# Designing a minibinder for the bacterial DNA-binding protein HU

Target, bacterial HU: MNKMDVINKLGEDLKLNQKIAKIAVDTIIDTIKKAIIGGERVEIRGFGSFSLRHYKSYTGRNPKSGEVVNVEPKRLPYFKVGKELKDMIWKG

Starting binder: QTLPFGSEMLVRSAARLSSKIEAKKKKGEFDDLDDMKQAVAVFKDAAKNPEKSEKTAKLIAKLLQ

In silico complex, binder last:
Amino acid sequence: MNKMDVINKLGEDLKLNQKIAKIAVDTIIDTIKKAIIGGERVEIRGFGSFSLRHYKSYTGRNPKSGEVVNVEPKRLPYFKVGKELKDMIWKG
Amino acid sequence: QTLPFGSEMLVRSAARLSSKIEAKKKKGEFDDLDDMKQAVAVFKDAAKNPEKSEKTAKLIAKLLQ
């Protein structure tokens, strides 16, 4: 289901024209993104959760040159798959 | 902190869109303001209705797959 399909379906369910439905969908996506960036975990029942993972700074070696490098701390988006979605992916 | 999707997400979306409306007003940008205000009203109404909030959550989850 692509974004336009979601917009159209939301408009049908809530009796919205397409323009208002698009604003609603865009706002919800932005709200989720901002919550995740702010360090919150966003849980969607029956689907999974989104969060940031915190990775420490460490010192390692460049595998091509052997040169020692320092890897800066990172905050990366992380999606934990819920059991229902995991079952769908795993079954094929 | 965990943000459960559904009514609380819709409440936050209403607040977020309201802030954008006020920012556009300060900049003198008036395009789409009525549509944005209607979307705020939709968020507030849907947040109070468990059936609407659940349907919305399931639709958005499908987009994020």
């Amino acid at each position: 289901m692509n974004k336009m399909d979601v917009i159209n379906k939301l408009g049908e369910d809530l009796k919205l024209n397409q323009k208002i439905a698009k604003i609603a969908v865009d706002t919800i996506i932005d709200t989720i993104k901002k919550a995740i960036i702010g360090g919150e975990r966003v849980e969607i029942r029956g689907f999974g959760s989104f969060s940031l993972r915190h990775y420490k700074s460490y010192t390692g070696r460049n595998p091509k040159s052997g040169e020692v490098v320092n890897v800066e701390p990172k905050r990366l988006p992380y999606f934990k798959v819920g059991k229902e979605l995991k079952d769908m992916i795993w079954k094929g | 902190q965990t943000l459960p999707f559904g009514s609380e997400m819709l409440v936050r979306s209403a607040a977020r869109l309201s802030s954008k409306i006020e920012a556009k007003k300060k900049k003198g940008e008036f395009d789409d303001l009525d549509d944005m205000k209607q979307a705020v009203a939709v968020f507030k109404d849907a947040a109070k209705n468990p059936e609407k909030s659940e349907k919305t959550a399931k639709l958005i989850a499908k987009l994020l797959q």

Every structure and every effect on binding described here comes from computational prediction, not from measurement.

## Gln1 to Lys, Asp35 to Asn

Problem: With the starting binder as the baseline, what follows from changing its Gln1 to Lys and its Asp35, in helix 2, to Asn?

Solution: Predicted binding is essentially unchanged, and the baseline stays. Lys1 keeps the backbone hydrogen bond to target Arg41, which needs no particular side chain. Asn35 still rests against target Lys19 and Ile20 but gives up the salt bridge to Lys19, suggesting that this charge pair matters little.

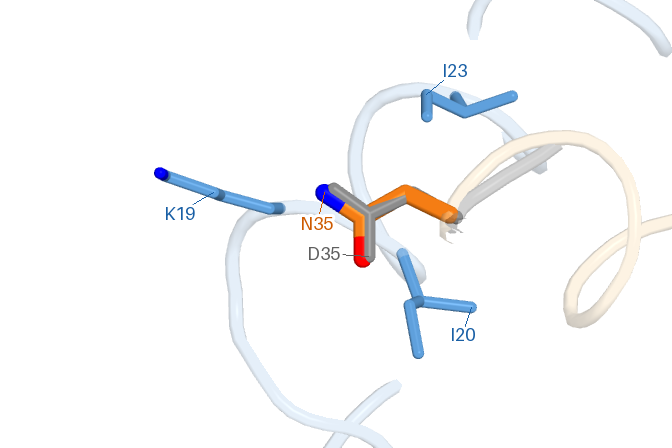
Asp35 to Asn, with the old side chain in gray, the new one in orange, and target Lys19, Ile20 and Ile23 in blue. In every panel, a dashed line is a polar contact in that particular model; only those that persist from model to model count as bonds in the text.

## Leu59 to Ile

Problem: How does the binder respond to Leu59 to Ile in helix 3?

Solution: The mutation is predicted to be neutral and is not kept. Like leucine, isoleucine touches target Lys9 and Leu10, and it also reaches Val6 and Asp13. Elsewhere, binder Leu3 loses contact with target Val42.

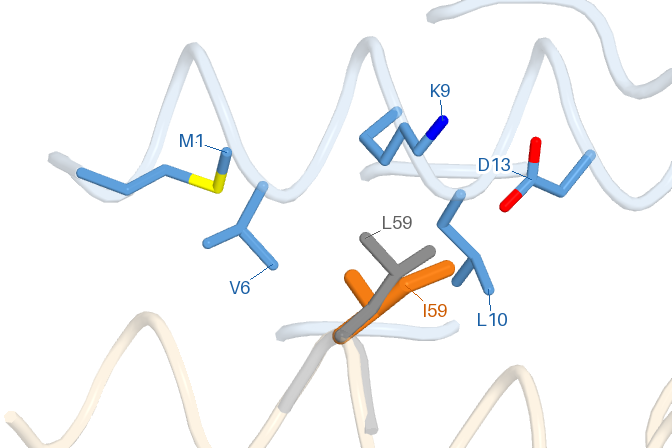
Leu59 to Ile beside target Met1, Val6, Lys9, Leu10 and Asp13.

## Ala15 to Pro, Asp35 to Ser, Lys55 to Met

Problem: What happens with one mutation in each binder helix: Ala15 to Pro, Asp35 to Ser and Lys55 to Met?

Solution: Predicted binding is reduced, so the baseline stands. There, Ala15 has no stable target contact, Asp35 pairs with target Lys19, and Lys55 grazes target Asp13. The new design cannot be placed reliably, leaving its contacts unknown. Proline may disrupt helix 1, though it is not tested alone.

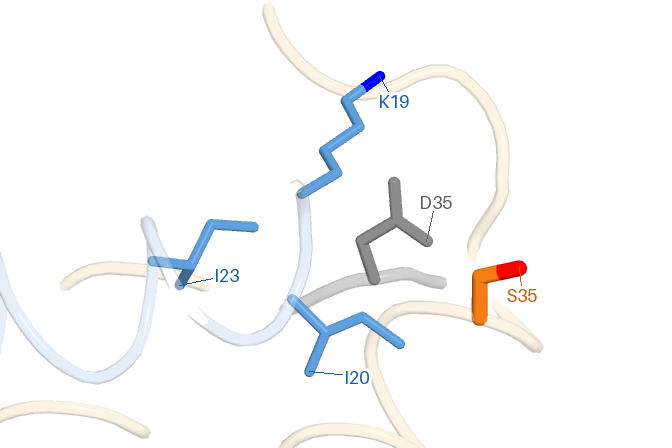
Asp35 to Ser, overlaid on the baseline's pose, near target Lys19, Ile20 and Ile23.

## Arg16 to Thr, Leu59 to Tyr, Lys62 to Val

Problem: How does the binder fare with Arg16 to Thr in helix 1, plus Leu59 to Tyr and Lys62 to Val in helix 3?

Solution: It scores about level with the baseline, which is retained. Thr16 hydrogen-bonds to target Thr31, shedding both arginine's salt bridge to target Asp30 and its unfavorable closeness to target Lys34, effects that may cancel. Tyr59 adds a hydrogen bond to target Asp13, and Val62 touches target Met1 as lysine does.

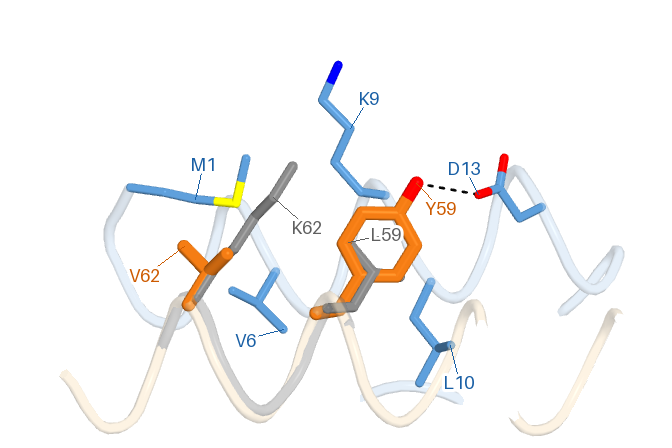
Leu59 to Tyr and Lys62 to Val with target Met1, Lys9, Leu10 and Asp13.

## Leu3 to Met, Pro4 to His, Glu54 to Arg

Problem: What comes of Leu3 to Met and Pro4 to His in the binder's strand, with Glu54 to Arg in helix 3?

Solution: Predicted binding is improved, and this design becomes the baseline. Met3 preserves the backbone hydrogen bonds to target Arg41 and Glu43, while its flexible side chain extends beyond target Val42 to Thr31, Ile32 and Ala35. His4 lies against target Glu43, which proline only brushes. Arg54 brings a like charge near target Arg45, so fuller packing along the strand is the likelier explanation, although no mutation is isolated.

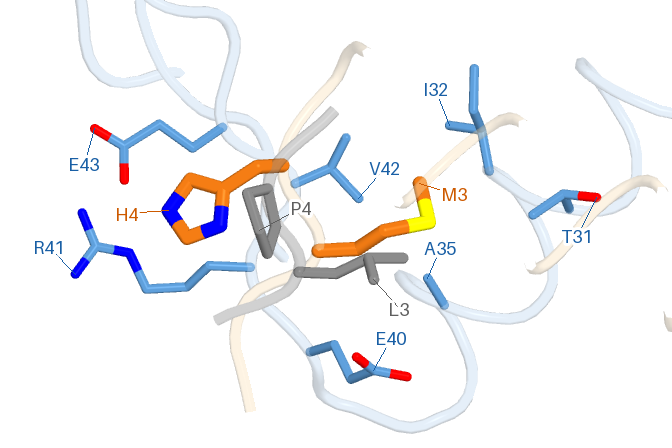
Leu3 to Met and Pro4 to His with target Thr31, Ile32, Ala35, Val42 and Glu43.

## Arg12 to Asp

Problem: What does Arg12 to Asp do in the binder's helix 1?

Solution: It is expected to reduce affinity and is dropped. Arg12 forms a salt bridge with target Glu40, whereas Asp12 merely skims target Thr31. Binder His4 and Phe5 also lose packing against target Glu43 and Val42, respectively. A long, positive side chain appears to suit this acidic neighbor.

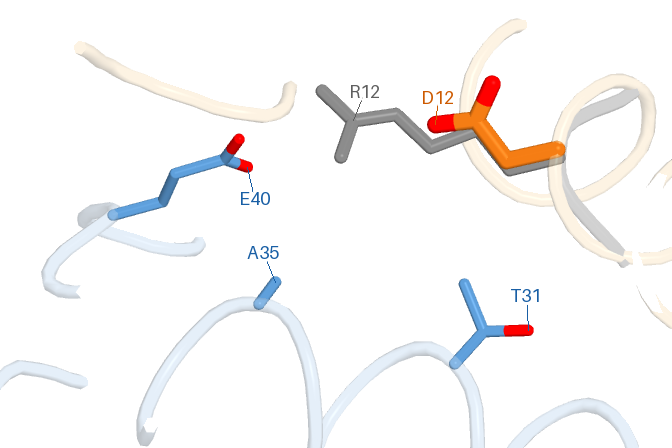
Arg12 to Asp near target Thr31, Ala35 and Glu40.

## Asp35 to Ile, Ala39 to Val

Problem: What if the binder's helix 2 takes Asp35 to Ile and Ala39 to Val?

Solution: Predicted binding stays about the same, and neither is kept. Ile35 trades the salt bridge to target Lys19 for contact with Ile23, and Val39 spreads from target Ile23 to Ile20 and Ala24. Binder Leu17 and Met36 lose their hold on Ile23, so packing seems mostly redistributed.

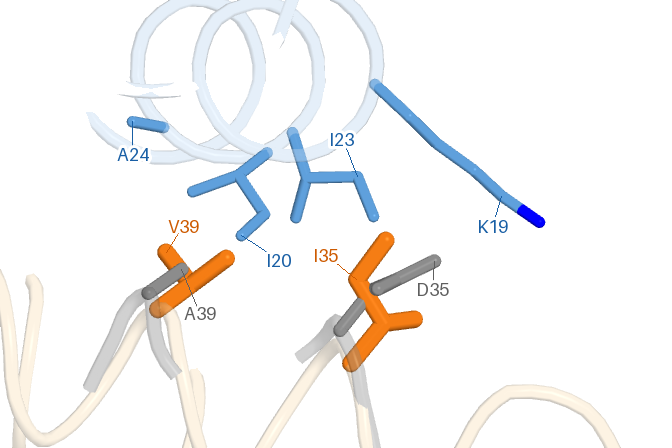
Asp35 to Ile and Ala39 to Val with target Lys19, Ile20, Ile23 and Ala24.

## Arg16 to Leu, Leu63 to Tyr

Problem: What is the effect of Arg16 to Leu in the binder's helix 1 and Leu63 to Tyr in helix 3?

Solution: The pair is predicted to be beneficial and enters the baseline. Leu16 still lies against target Asp30, Thr31 and Lys34, forfeiting the salt bridge to Asp30 but removing a positive charge beside Lys34. Tyr63 retains target Lys3, Val6 and Ile29 and adds Asn2. Relief of repulsion with packing intact, the ring's wider reach, or both could be responsible.

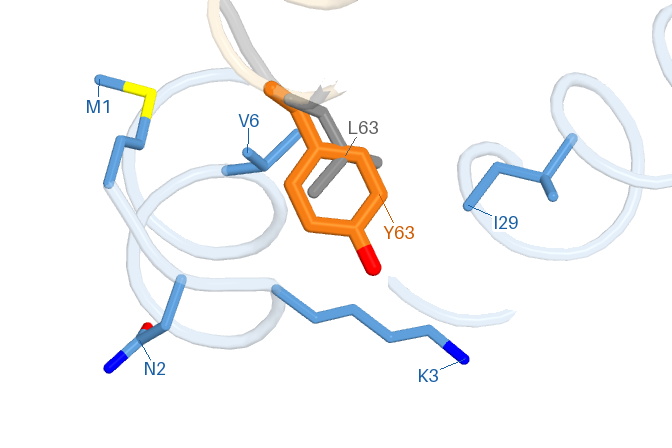
Leu63 to Tyr among target Met1, Asn2, Lys3, Val6 and Ile29.

## Arg12 to Thr, Leu17 to Tyr, Gln65 to Arg

Problem: How do Arg12 to Thr and Leu17 to Tyr in helix 1, with Gln65 to Arg at the C terminus, affect the binder?

Solution: Predicted binding is much weaker, and all are discarded. Thr12 touches target Thr31 but lacks the salt bridge to Glu40. Tyr17 adds target Thr27 to its Ile23 contact, and Arg65 settles against target Phe47. Meanwhile, binder Met3 loses target Ile32 and Val42. The missing bridge and looser strand echo Arg12 to Asp, though the other mutations may contribute.

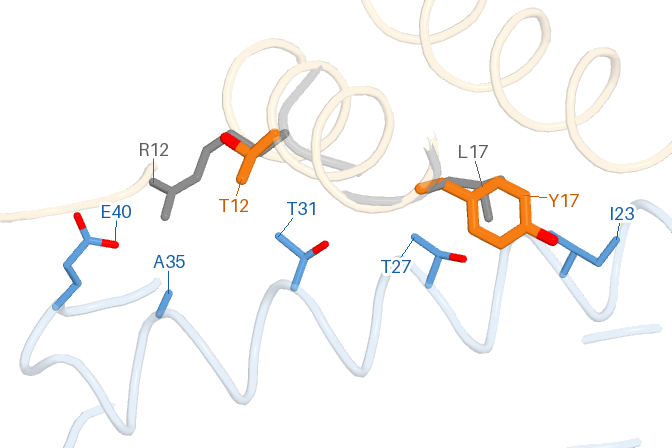
Leu17 to Tyr and Arg12 to Thr with target Ile23, Thr27, Thr31 and Glu40.

## Asp32 to Gln, Phe43 to Leu

Problem: What results from Asp32 to Gln in a binder loop and Phe43 to Leu in helix 2?

Solution: The combination is predicted to be neutral, leaving the baseline in place. Gln32 loses the salt bridge to target Lys19. Where Phe43 covers target Ala24, Thr27 and Ile28, Leu43 meets only Ile28. Binder Leu10 and Ser13 now also touch Ile28, perhaps compensating.

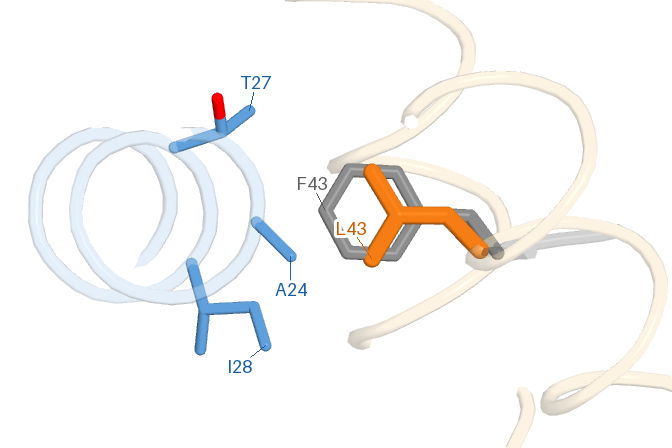
Phe43 to Leu opposite target Ala24, Thr27 and Ile28.

## Leu16 to Phe, Phe43 to Ala

Problem: Where does a design with binder Leu16 to Phe and Phe43 to Ala stand?

Solution: It scores below the baseline and is set aside. Phe16 keeps target Asp30 and Lys34 but loses Thr31, while Ala43 has no lasting contact with the target. Binder Leu10 and Ser13 again reach target Ile28, but plausibly cannot make up for removing the whole ring. Either mutation could carry the cost.

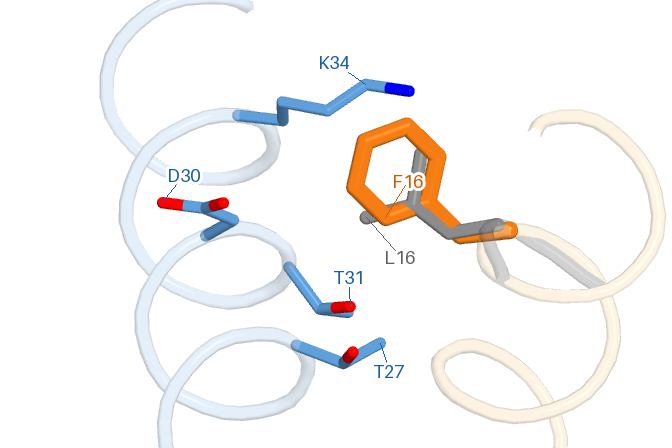
Leu16 to Phe beside target Thr27, Asp30, Thr31 and Lys34.

## Phe43 to His, Leu59 to Phe

Problem: What do binder Phe43 to His and Leu59 to Phe do together?

Solution: They are predicted to be strongly deleterious and are not adopted. His43 keeps phenylalanine's neighbors and hydrogen-bonds to the backbone of target Ala24. Phe59 leaves target Met1 and Val6 and gains Asp13. Burying a polar ring beside target Ile28 may cost more than the hydrogen bond returns, or Phe59 may fit poorly.

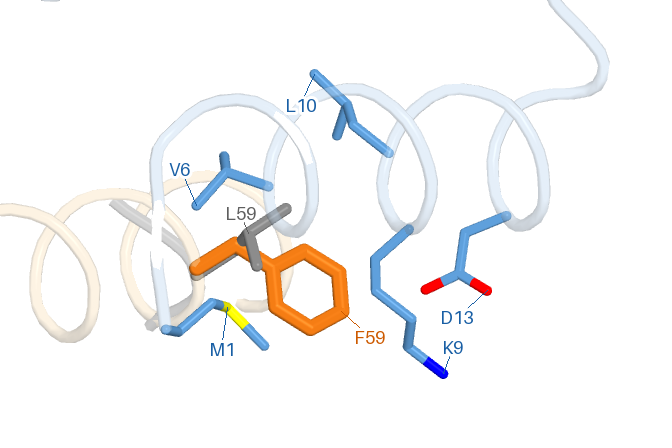
Leu59 to Phe with target Met1, Val6, Lys9, Leu10 and Asp13.

## Gln1 to Tyr, Leu16 to Asn, Lys20 to His

Problem: How does the binder take Gln1 to Tyr, along with Leu16 to Asn and Lys20 to His in helix 1?

Solution: Predicted binding is weaker, and the baseline remains. Tyr1 reproduces glutamine's contacts. Asn16 replaces packing with hydrogen bonds to target Asp30, Thr31 and Lys34, and His20 loses the salt bridge to Asp30. Surface hydrogen bonds compete with water, so they may not repay these losses.

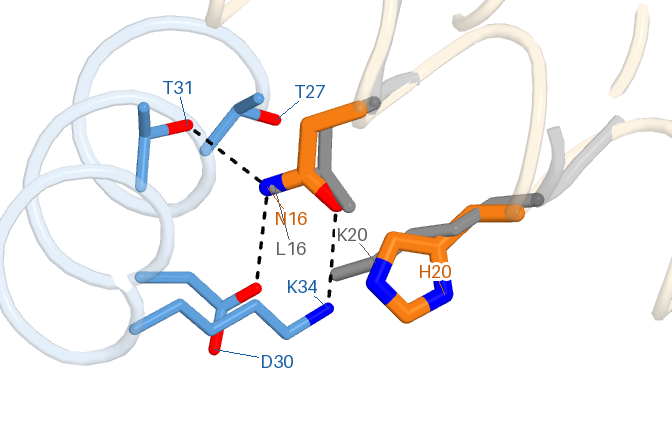
Leu16 to Asn and Lys20 to His near target Thr27, Asp30, Thr31 and Lys34.

## Leu17 to Val, Tyr63 to Glu

Problem: What follows from binder Leu17 to Val and Tyr63 to Glu?

Solution: Predicted binding is greatly reduced, so both are rejected. Position 17 shifts from target Ile23 to Thr27. Glu63 holds only target Val6, losing Asn2, Lys3 and Ile29, and its charge probably suits this partly nonpolar patch badly. Binder Leu16 and Met36 also lose contacts, so the damage may be shared.

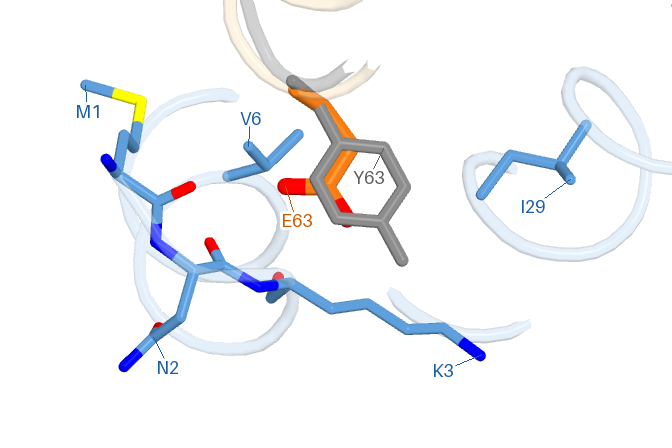
Tyr63 to Glu among target Met1, Asn2, Lys3, Val6 and Ile29.

## Phe5 to Ile

Problem: What does Phe5 to Ile do in the loop after the binder's strand?

Solution: It is expected to enhance affinity and joins the baseline. Both residues nestle against target Ile32, Val42 and Ile44 and form a backbone hydrogen bond with Glu43. Binder Lys55 gains contact with target Asp13, but the local contacts do not explain the gain. Isoleucine may simply fit this aliphatic patch more comfortably.

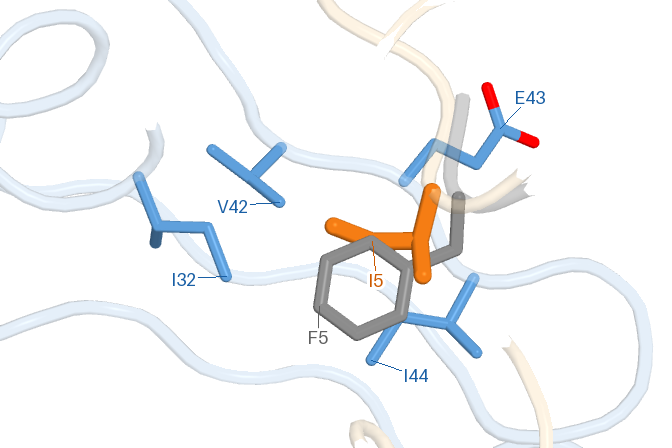
Phe5 to Ile with target Ile32, Val42, Glu43 and Ile44.

## Met9 to Ser, Lys20 to Val, Val42 to Met

Problem: What happens with Met9 to Ser and Lys20 to Val in the binder's helix 1, and Val42 to Met in helix 2?

Solution: The design scores far below the baseline and is abandoned. Ser9 loses methionine's contact with target Ile28, and Val20 cannot pair with target Asp30. Met42 reaches target Leu14 as well as Leu16, apparently too little to offset the lost nonpolar contact and salt bridge.

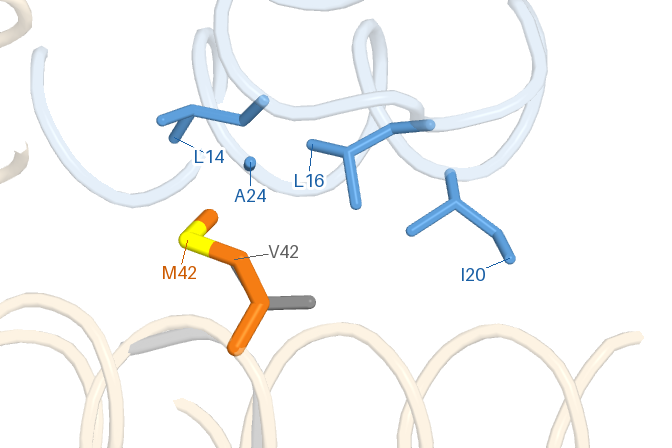
Binder Val42 to Met near target Leu14, Leu16, Ile20 and Ala24.

## Val42 to Glu

Problem: How does binder Val42 to Glu fare alone?

Solution: Predicted binding is about unchanged, and valine stays. Glu42 still touches target Leu16, although binder Ala39 loses target Ile23. Tolerance of a charge suggests a partly exposed position at the rim of the interface.

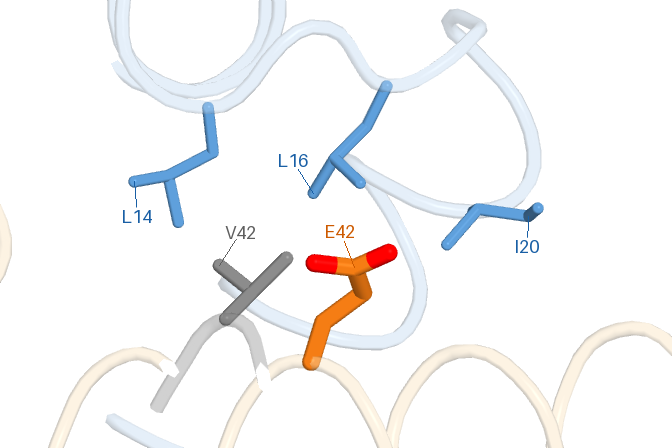
Binder Val42 to Glu near target Leu14, Leu16 and Ile20.

## Leu10 to Trp, Ser13 to His, Gln38 to Val

Problem: What comes of Leu10 to Trp and Ser13 to His in the binder's helix 1, with Gln38 to Val in helix 2?

Solution: The mutations are expected to reduce affinity sharply, and none is kept. In the baseline, binder Leu10 grazes target Ile28, Ser13 hydrogen-bonds to target Thr31, and Gln38 touches target Ile20. No dependable arrangement emerges for the new complex, so crowding by the larger rings is only a guess.

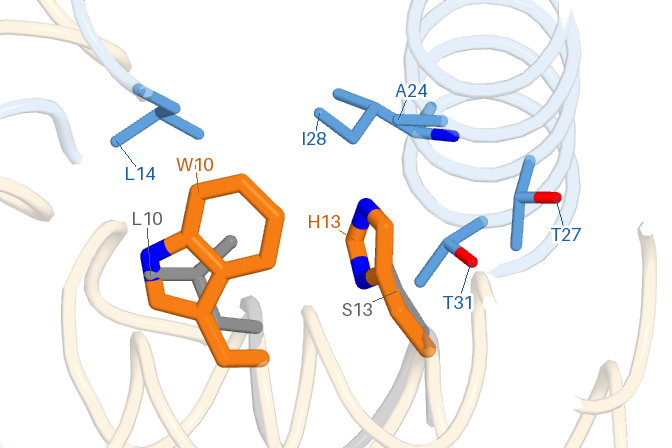
Binder Ser13 to His and Leu10 to Trp with target Leu14, Ala24, Thr27, Ile28 and Thr31.

## Lys20 to Arg, Asp35 to Ser, Phe43 to Leu

Problem: What is the effect of binder Lys20 to Arg, Asp35 to Ser and Phe43 to Leu?

Solution: Together they are predicted to be neutral, and the baseline holds. Arg20 preserves the salt bridge to target Asp30, while Ser35 gives up the one to target Lys19. Leu43 keeps target Ala24 and Ile28, and binder Met9, Leu10 and Ser13 gain contacts. Tolerance of Ser35 here points toward Pro15 or Met55 as the cause of the earlier decline.

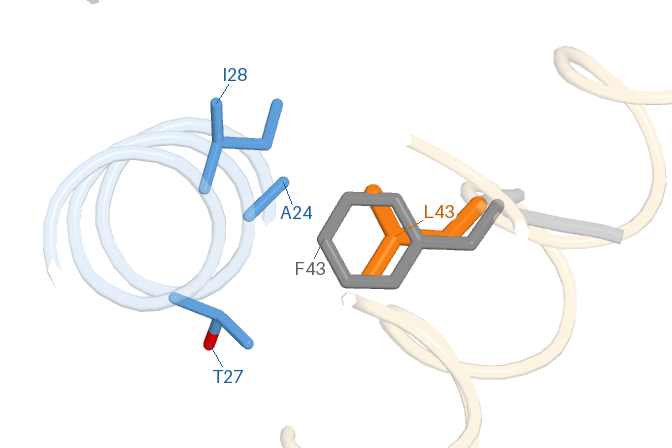
Phe43 to Leu beside target Ala24, Thr27 and Ile28.

## What the predictions favor against HU

The best design carries Leu3 to Met, Pro4 to His, Phe5 to Ile, Arg16 to Leu, Glu54 to Arg and Leu63 to Tyr. Its predicted binding is far stronger than the starting binder's, and its interface is modelled with confidence.

Its sequence: QTMHIGSEMLVRSAALLSSKIEAKKKKGEFDDLDDMKQAVAVFKDAAKNPEKSRKTAKLIAKYLQ

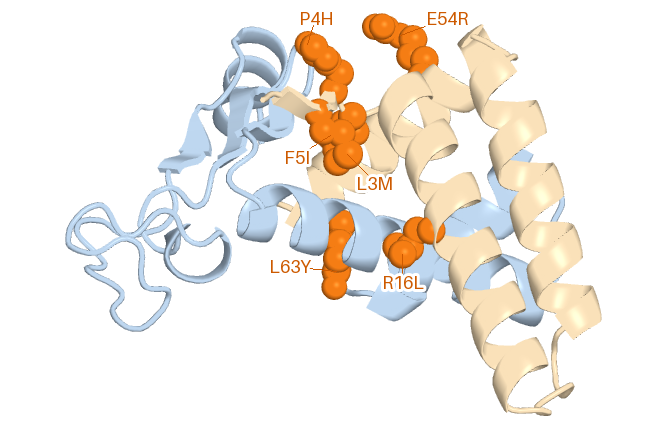
The final complex, with the target in pale blue, the binder in pale orange and the mutated side chains as orange spheres.

The predictions favor a binder strand whose backbone pairs with target Arg41 and Glu43, backed by nonpolar Met3 and Ile5 against target Ile32 and Val42. Of the retained mutations, only Ile5 shows its benefit in isolation.

In helix 1, they favor Met9 against target Ile28, a small Ser13 at target Thr31, and uncharged, aliphatic Leu16 beside target Lys34. Positive side chains at binder positions 12 and 20 pair with target Glu40 and Asp30, and every design lacking either bridge scores lower. The bridges to target Lys19 appear dispensable.

In the other helices, the favored binder has Phe or Leu at 43 over target Ile28, Leu59 against target Val6 and Leu10, and Tyr63 by the target's N terminus. Aspartate at 12 is best avoided. On the less direct evidence of combined mutations, so are proline within helix 1, bulky rings at 10 and 13, a tiny or polar residue at 43, and glutamate at 63.